# Designing a minibinder against an Actinomycetes endonuclease

An isoleucine on a surface loop, with several arginines nearby, marked the site on the target, an endonuclease from Actinomycetes (possibly a single domain of it). All structures and outcomes here came from computer prediction, and none was measured.

Target sequence: MATDQHAVVRVVLEHHGTTFAEELGIDVAKNTPSPLFRLLVASHLLAANIDARLGLRAARALNDAGWTTAEHLAEATDDERHEVLTEARFLRKRRTAELLGRTAHECLDRWDGDLRRLRDEADGDTGRIEELVADFSGIGAVGADIFVREVQVAWPEHHPFLGGRATDGAAALGLPRTPERLAELTDEGPEAFCRLSCALVRSDMADDAAELRAEARG

Starting binder, 63 residues: MTGMFAAERRRFRRLFPNYRGSANEAYDDFLDWAIDTDDYDPNPDQTFEALVEWARENGLGDQ

Structure prediction before any mutation:
């Protein structure tokens, strides 16, 4: 008998239903400059590696240093950013320290430190939002994907957004790979969908799809 | 078990079919080395390729 897809969704959310923003203590739903900038920085760090552990650790370390706004991160020197990344055991310590500074200055110069201005320029076009986010130094297409996946909780005009890593997770679980069909399997709204998208990413990393599908059967 | 994303694990297995450990074990060994190497600063878009280069230099293709 085919496994009920609603049951698979419930099981994956039970095991992995914490967003990466929640894990970092970033309240994206506030839709204010600091949480949005923190999400941008986290997206940069998570895009720099082929797993989430290093990026999450580095994002926490930057927050602990007090660098939660474009102004604060830009005021830090390359050496200060490098020291924090070194203490966090990040890879790419020297280059990433430089790129974080550039990203902070770009945010100040183009968006006045307020990513809601970037939201306004995109005018509800998800392709445009991805381009604008990817234009930050060091972010690129992967980082933009991560940012949009999480920011949909505050910017619902981009809901539903799944992202490429979440698509891989869905495939392994035997779930639909399109955002619209996946949204039918969970509670309505961008918060529930963001949780599902992040859970799919976490399941992909955990390599537990067979176990979760078996649990969903029982 | 947390580690590399599935696409990278599959790609590693294709490149190192005789390696007896898991792709995540190789990656963790690479990370231990990379973190201890002060001047090591690979391009983030090429972290997987850096892992592959490291793996070849350390003989994982011969296992």
């Amino acid at each position: 008998m085919a496994t009920d897809q609603h049951a698979v969704v419930r099981v994956v959310l039970e095991h992995h239903g914490t967003t990466f923003a929640e894990e970092l203590g970033i309240d994206v739903a506030k839709n204010t400059p600091s949480p949005l900038f923190r999400l941008l920085v986290a997206s940069h760090l998570l895009a720099a590696n082929i797993d989430a552990r290093l990026g999450l650790r580095a994002a926490r370390a930057l927050n602990d240093a007090g660098w939660t706004t474009a102004e604060h991160l830009a005021e830090a020197t390359d050496d200060e950013r490098h020291e924090v990344l070194t203490e966090a055991r990040f890879l790419r310590k020297r280059r990433t320290a430089e790129l974080l500074g550039r990203t902070a200055h770009e945010c100040l110069d183009r968006w006045d430190g307020d990513l809601r201005r970037l939201r306004d320029e995109a005018d509800g076009d998800t392709g445009r939002i991805e381009e604008l986010v990817a234009d930050f130094s060091g972010i690129g297409a992967v980082g933009a994907d991560i940012f949009v996946r999480e920011v949909q909780v505050a910017w619902p005009e981009h809901h539903p957004f799944l992202g490429g890593r979440a698509t891989d997770g869905a495939a392994a679980l035997g779930l639909p790979r399109t955002p619209e069909r996946l949204a039918e399997l969970t509670d309505e709204g961008p918060e529930a969908f963001c949780r599902l998208s992040c859970a799919l990413v976490r399941s992909d990393m955990a390599d537990d799809a067979a176990e979760l599908r078996a649990e969903a059967r029982g | 078990m947390t580690g590399m994303f599935a696409a990278e694990r599959r790609r590693f297995r294709r490149l190192f079919p005789n390696y007896r450990g898991s792709a995540n074990e190789a990656y963790d060994d690479f990370l231990d080395w990379a973190i201890d190497t002060d001047d090591y600063d690979p391009n983030p878009d090429q972290t997987f390729e850096a892992l592959v280069e490291w793996a070849r230099e350390n003989g994982l293709g011969d296992q």

The binder surrounded that isoleucine, target Ile50, with Met4, Phe5, Glu8, Tyr27, Thr47 and Phe48. Binder Glu8, Arg9 and Asp28 formed salt bridges with target Arg165, Asp207 and Arg53, respectively. Each mutant was built on the running best, initially this design, and compared with it.

1. P44Q+F48I changed the binder's third helix, where Pro44 rested against target Ala48 and Arg92, and Phe48 against target Ile50. In this binder, the pair was predicted to reduce binding, and it was dropped. Neither new residue kept a steady contact, and binder Phe5 lost its packing on target Ile50 and Asp51, suggesting that one or both original rings helped seat the binder.

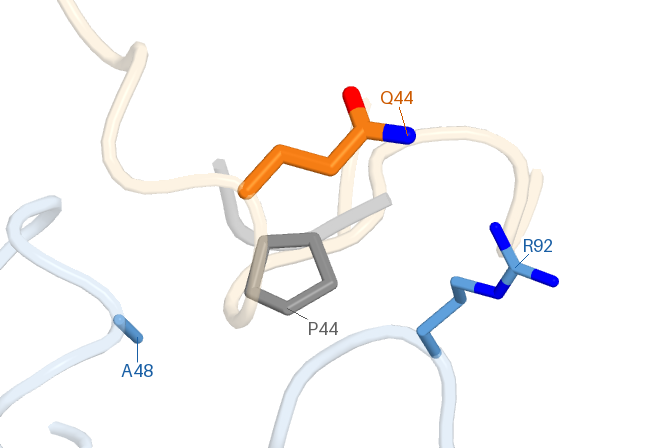
P44Q near target Ala48 and Arg92, with the old side chain gray, the new one orange and target residues blue. Dashes in these pictures mark polar contacts in a single prediction; the text goes by what most predictions agree on, which may be fewer bonds.

2. P42E+N43T altered the loop before that helix, where Pro42 lay against target Arg92 and Asn43 grazed it. When the pair went into the binder, predicted affinity rose, making this the running best. Both new residues only brushed Arg92, so no new salt bridge explained the gain. It may have come from nearby packing, as binder Ile35 now met target Leu91 and binder Pro44 met target Asn49.

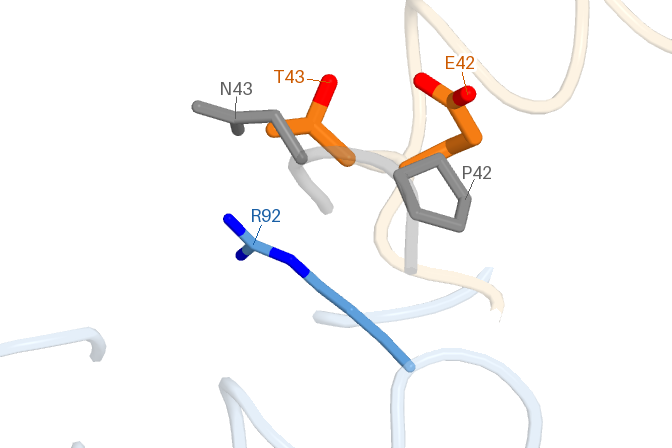
P42E+N43T beside target Arg92.

3. G3N+F48W replaced loop residue Gly3, which skimmed target Ile50, Asp51 and Arg53, and enlarged the Phe48 ring on Ile50. The substitutions sharply reduced predicted affinity and were discarded. Trp48 still met Ile50 and Asn3 made only glancing contacts, but binder Asp41 lost a salt bridge to target Arg92. Extra bulk at either position may have disturbed the fit.

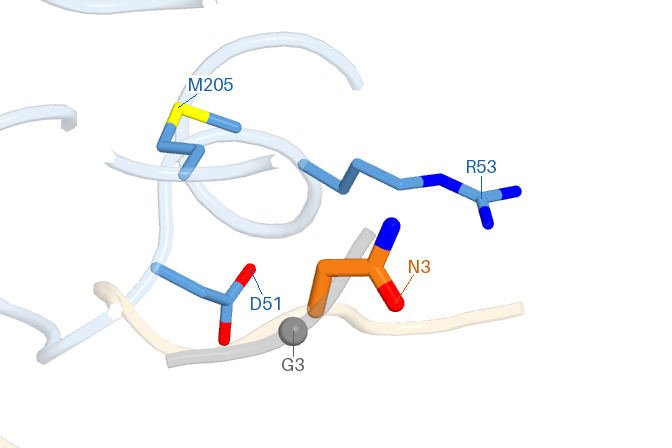
G3N with target Asp51, Arg53 and Met205.

4. T2K+F5E put charges in the binder's N-terminal loop. Thr2 had lightly touched target Arg53, Met205 and Ala206, while Phe5 nestled among target Ile50, Asp51, Arg165 and Met205, its backbone hydrogen-bonded to that of Ile50. Had the binder taken on this pair, the expected result would have been a large loss of binding, so it was rejected. The mutant could not be placed reliably on the target, plausibly because glutamate could not replace the ring's nonpolar packing.

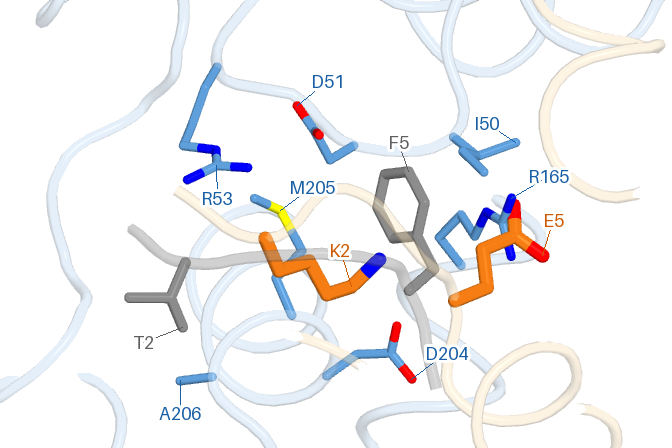
T2K+F5E laid onto the earlier design's pose, with target Ile50, Arg53, Arg165 and Met205.

5. F5K+D36E placed a positive charge at the Phe5 position beside target Ile50 and lengthened Asp36, a second-helix residue without a steady partner. The computed binding verdict was strongly unfavorable, and the running best stood. Again no dependable pose emerged. With either charge faring badly at position 5, loss of the ring seemed the likelier cause.

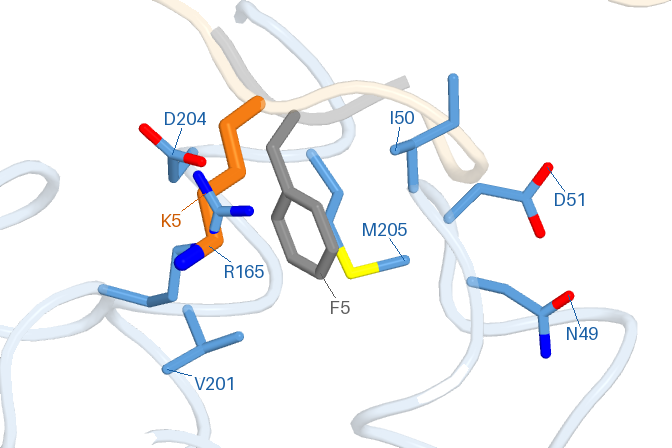
F5K overlaid on the earlier design's pose, near target Ile50, Asp51, Arg165 and Met205.

6. T2L+F5L put leucine in place of both Thr2, loosely beside target Arg53, and Phe5, against target Ile50. In this binder, the pair greatly weakened modelled binding and was set aside. The binder's placement was uncertain, hinting that hydrophobicity alone could not stand in for a flat aromatic ring.

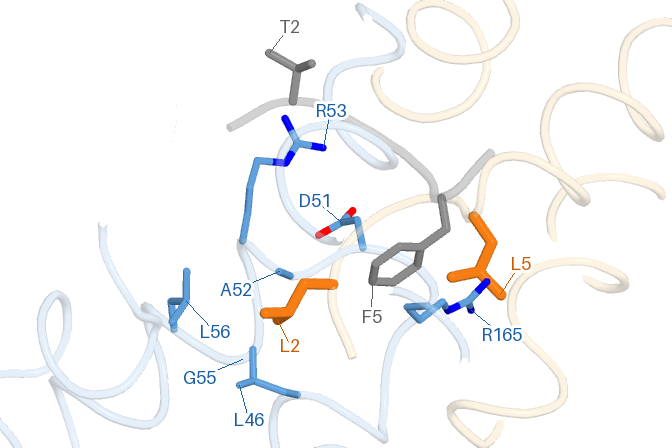
T2L+F5L laid onto the earlier design's pose, with target Asp51, Arg53 and Arg165.

7. A6V+E42Q changed first-helix Ala6, whose backbone hydrogen-bonded to target Asp204, and Glu42, which brushed target Arg92. When these went in, predicted affinity fell, and neither was kept. Val6 retained the bond and added packing on Asp204, and Gln42 still grazed Arg92, but binder Ile35 left target Leu91. The local contacts did not explain the decline.

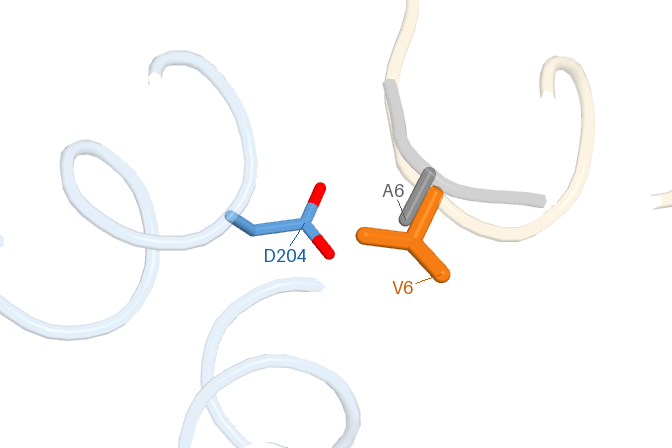
A6V beside target Asp204.

8. G3D+F5M added an acid at Gly3, which skimmed target Asp51 and its neighbors, and swapped the Phe5 ring on target Ile50 for a flexible chain. The substitutions reduced predicted affinity steeply and were abandoned. No trustworthy pose was found. Methionine may have filled the ring's space poorly, or binder Asp3 may have repelled target Asp51.

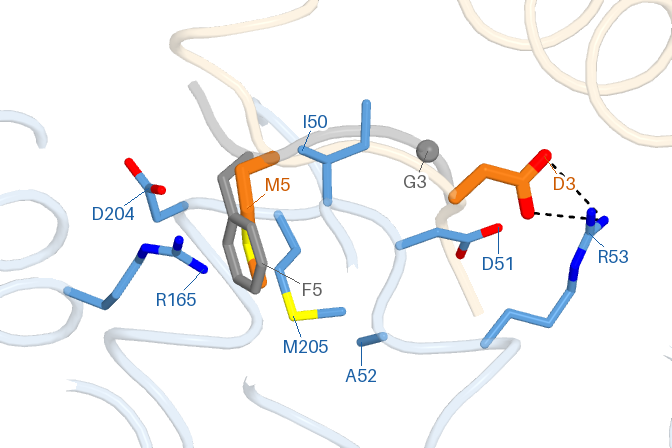
G3D+F5M with target Ile50, Asp51, Arg53 and Met205.

9. T37Q+Y40F changed the loop after the binder's second helix, where Thr37 grazed target Lys93 and Tyr40 leaned on target Leu91. Once the binder took on this pair, the computed result was improved binding, and the mutant became the running best. Gln37 and Phe40 kept the same partners, leaving the gain without a clear explanation. A ring lacking the hydroxyl may have better suited the nonpolar leucine.

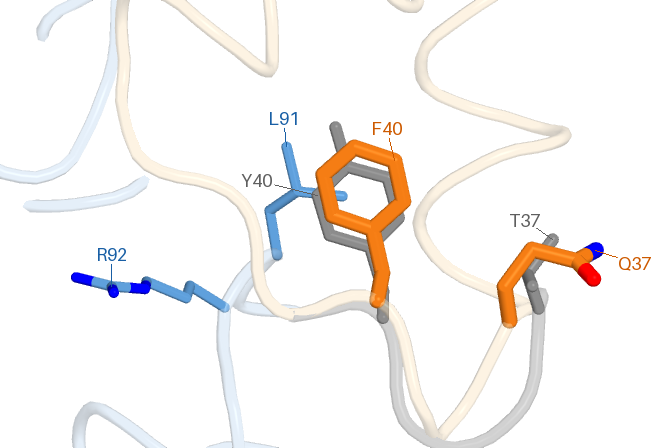
T37Q+Y40F near target Leu91 and Arg92.

10. T43Q+P44E replaced Thr43, in light contact with target Arg92, and Pro44, which sat against target Ala48 and Asn49. The predicted binding verdict was unfavorable, so the running best stayed. The Gln43 backbone hydrogen-bonded to Arg92, but Glu44 lost the proline's packing, and binder Asp41 lost its salt bridge to Arg92. As with glutamine earlier, a long polar side chain seemed a poor replacement for compact Pro44.

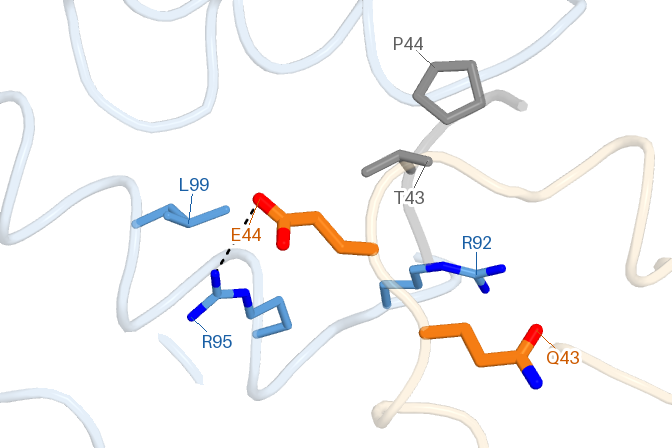
T43Q+P44E with target Arg92, Arg95 and Leu99, the old binder laid onto the new pose.

11. T2V+M4L introduced branched nonpolar residues for Thr2, loosely near target Arg53 and Met205, and Met4, which lay on target Ile50. In this binder, the pair lowered predicted binding and was dropped. Val2 packed against Arg53 and Met205, and Leu4 still met Ile50. However, the backbone hydrogen bond between binder Phe5 and Ile50 disappeared, perhaps outweighing the added packing.

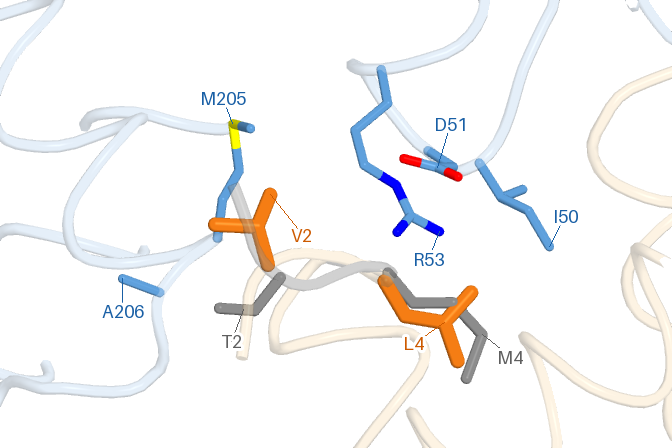
T2V+M4L with target Ile50, Arg53 and Met205.

12. I35V+D38S shortened second-helix Ile35, which contacted target Arg89 and bonded through its backbone to target Lys93. It also removed loop residue Asp38, which had a hydrogen bond to target His82 and a salt bridge to target Arg94. When both went in, modelled affinity fell, and the mutant was discarded. Val35 preserved its contacts while Ser38 held none steadily, pointing to the missing carboxylate as the likelier cause.

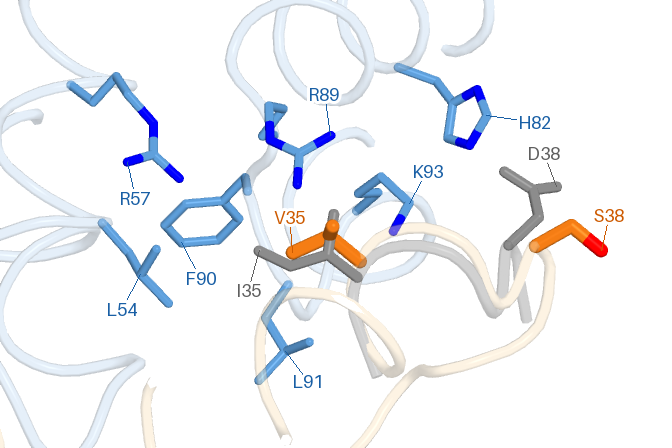
I35V+D38S with target His82, Arg89 and Lys93.

13. N18R+E42P changed Asn18, a loop residue with no stable target contact, and restored proline in place of Glu42, which grazed target Arg92. The substitutions enhanced predicted affinity and were carried forward. Arg18 found no steady partner, but Pro42 packed against target Leu91 and Arg92. Binder Asp41 traded its Arg92 salt bridge for hydrogen bonds to the backbone of target Lys93 and Arg94, and binder Asp36 paired with target Arg89. Proline may have stiffened the loop usefully here, although its earlier removal had also accompanied a gain, so the partner substitutions could have mattered both times.

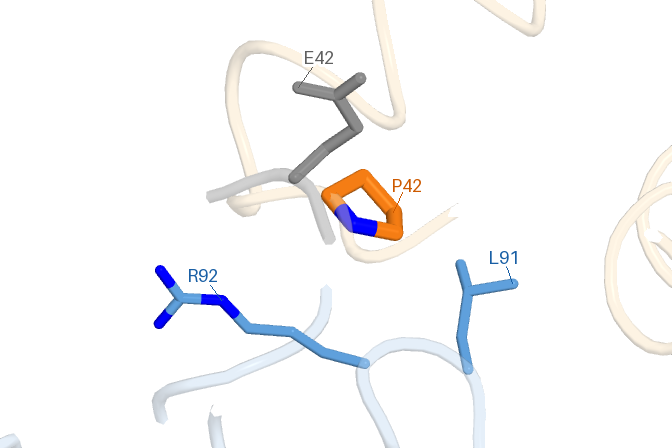
E42P beside target Leu91 and Arg92.

14. F5E+P42I replaced Phe5, lodged by target Ile50 and Met205, and Pro42, on target Leu91 and Arg92. Had the binder adopted the pair, the expected result would have been a severe loss of binding, so the running best remained. Glu5 had no steady contact, the Ile42 backbone bonded to Arg92, and the binder shifted, bringing its Leu31 onto target Ile50 and Asp51. Losing the ring had probably unmoored the N-terminal loop.

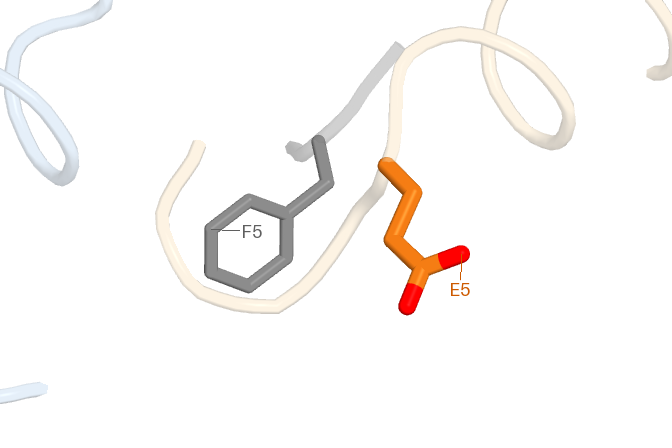
F5E with the old binder laid onto the new pose and no target residue close enough to draw.

15. I35K+D41A changed Ile35, against target Arg89, and loop residue Asp41, which contacted target Arg92 and hydrogen-bonded to the backbone of target Lys93, Arg94 and Arg95. The computed binding verdict was heavily unfavorable, and the pair was rejected. No reliable pose resulted. Removing an anchoring carboxylate and adding a positive charge could each have hurt beside this basic stretch.

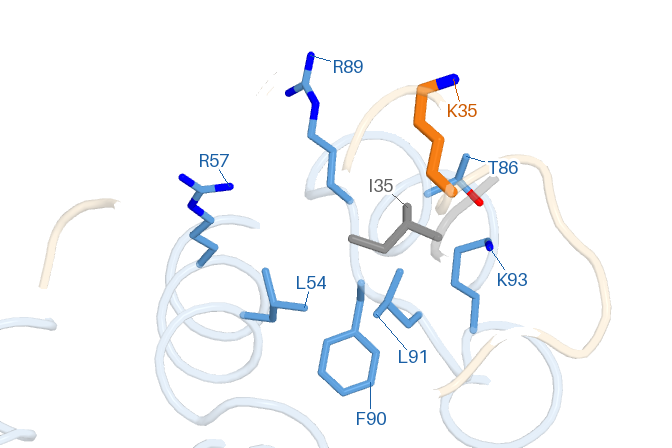
I35K with target Arg57, Arg89, Leu91 and Lys93.

16. F5R+R9A replaced Phe5, on target Ile50, and first-helix Arg9, which paired with target Asp207 and bonded to the backbone of target Asp204 and Met205. In this binder, the pair cut predicted binding drastically and was not kept. The mutant could not be positioned with confidence. Binder Arg5 may have repelled target Arg165, while alanine could not supply Arg9's polar bonds.

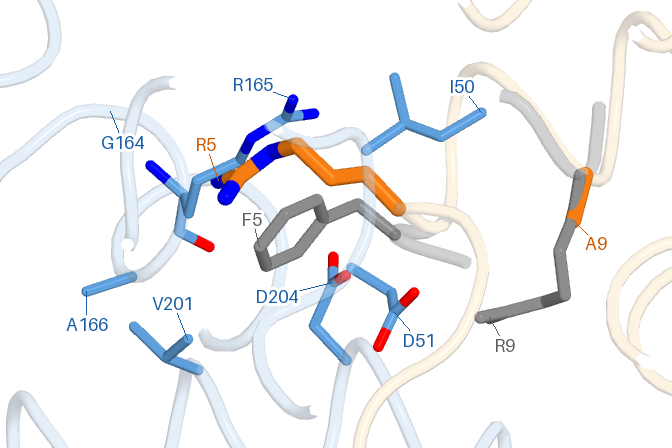
F5R+R9A laid onto the earlier design's pose, with target Ile50, Arg165 and Asp204.

The best design overall was mutant 13, carrying N18R+T37Q+Y40F+N43T relative to the start. It was predicted to bind far better than the starting binder, with a confidently modelled interface.

Final sequence: MTGMFAAERRRFRRLFPRYRGSANEAYDDFLDWAIDQDDFDPTPDQTFEALVEWARENGLGDQ

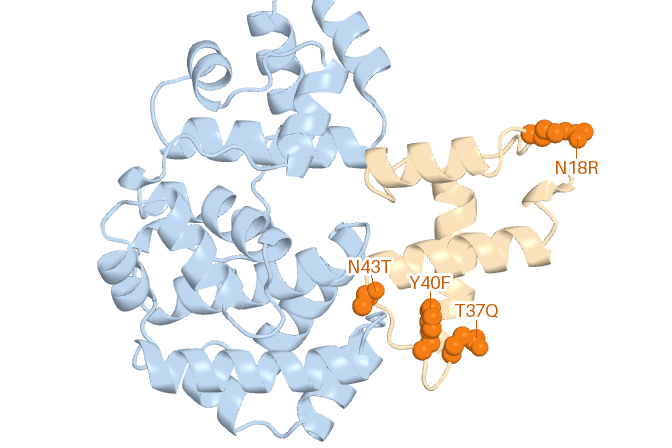
The whole final complex, with the target pale blue, the binder pale orange and side chains that differ from the start as orange spheres.

The predictions favored a nonpolar collar around target Ile50, built on binder Phe5 with Met4, Tyr27 and Phe48. Every mutant lacking Phe5 fared far worse, whether its replacement was charged or hydrophobic, though each carried a second substitution. Along target Arg89 to Arg95, they favored acids at binder positions 38 and 41 and nonpolar rings, Phe40 and Pro42, against target Leu91, although the evidence at position 42 was mixed. Compact binder Pro44 suited target Ala48, and binder Glu8, Arg9 and Asp28 kept their complementary charges. The changes to avoid, on these paired predictions, were replacing Phe5 or Pro44, enlarging Gly3, resizing Phe48 and stripping acids from the binder loop facing the target's arginines.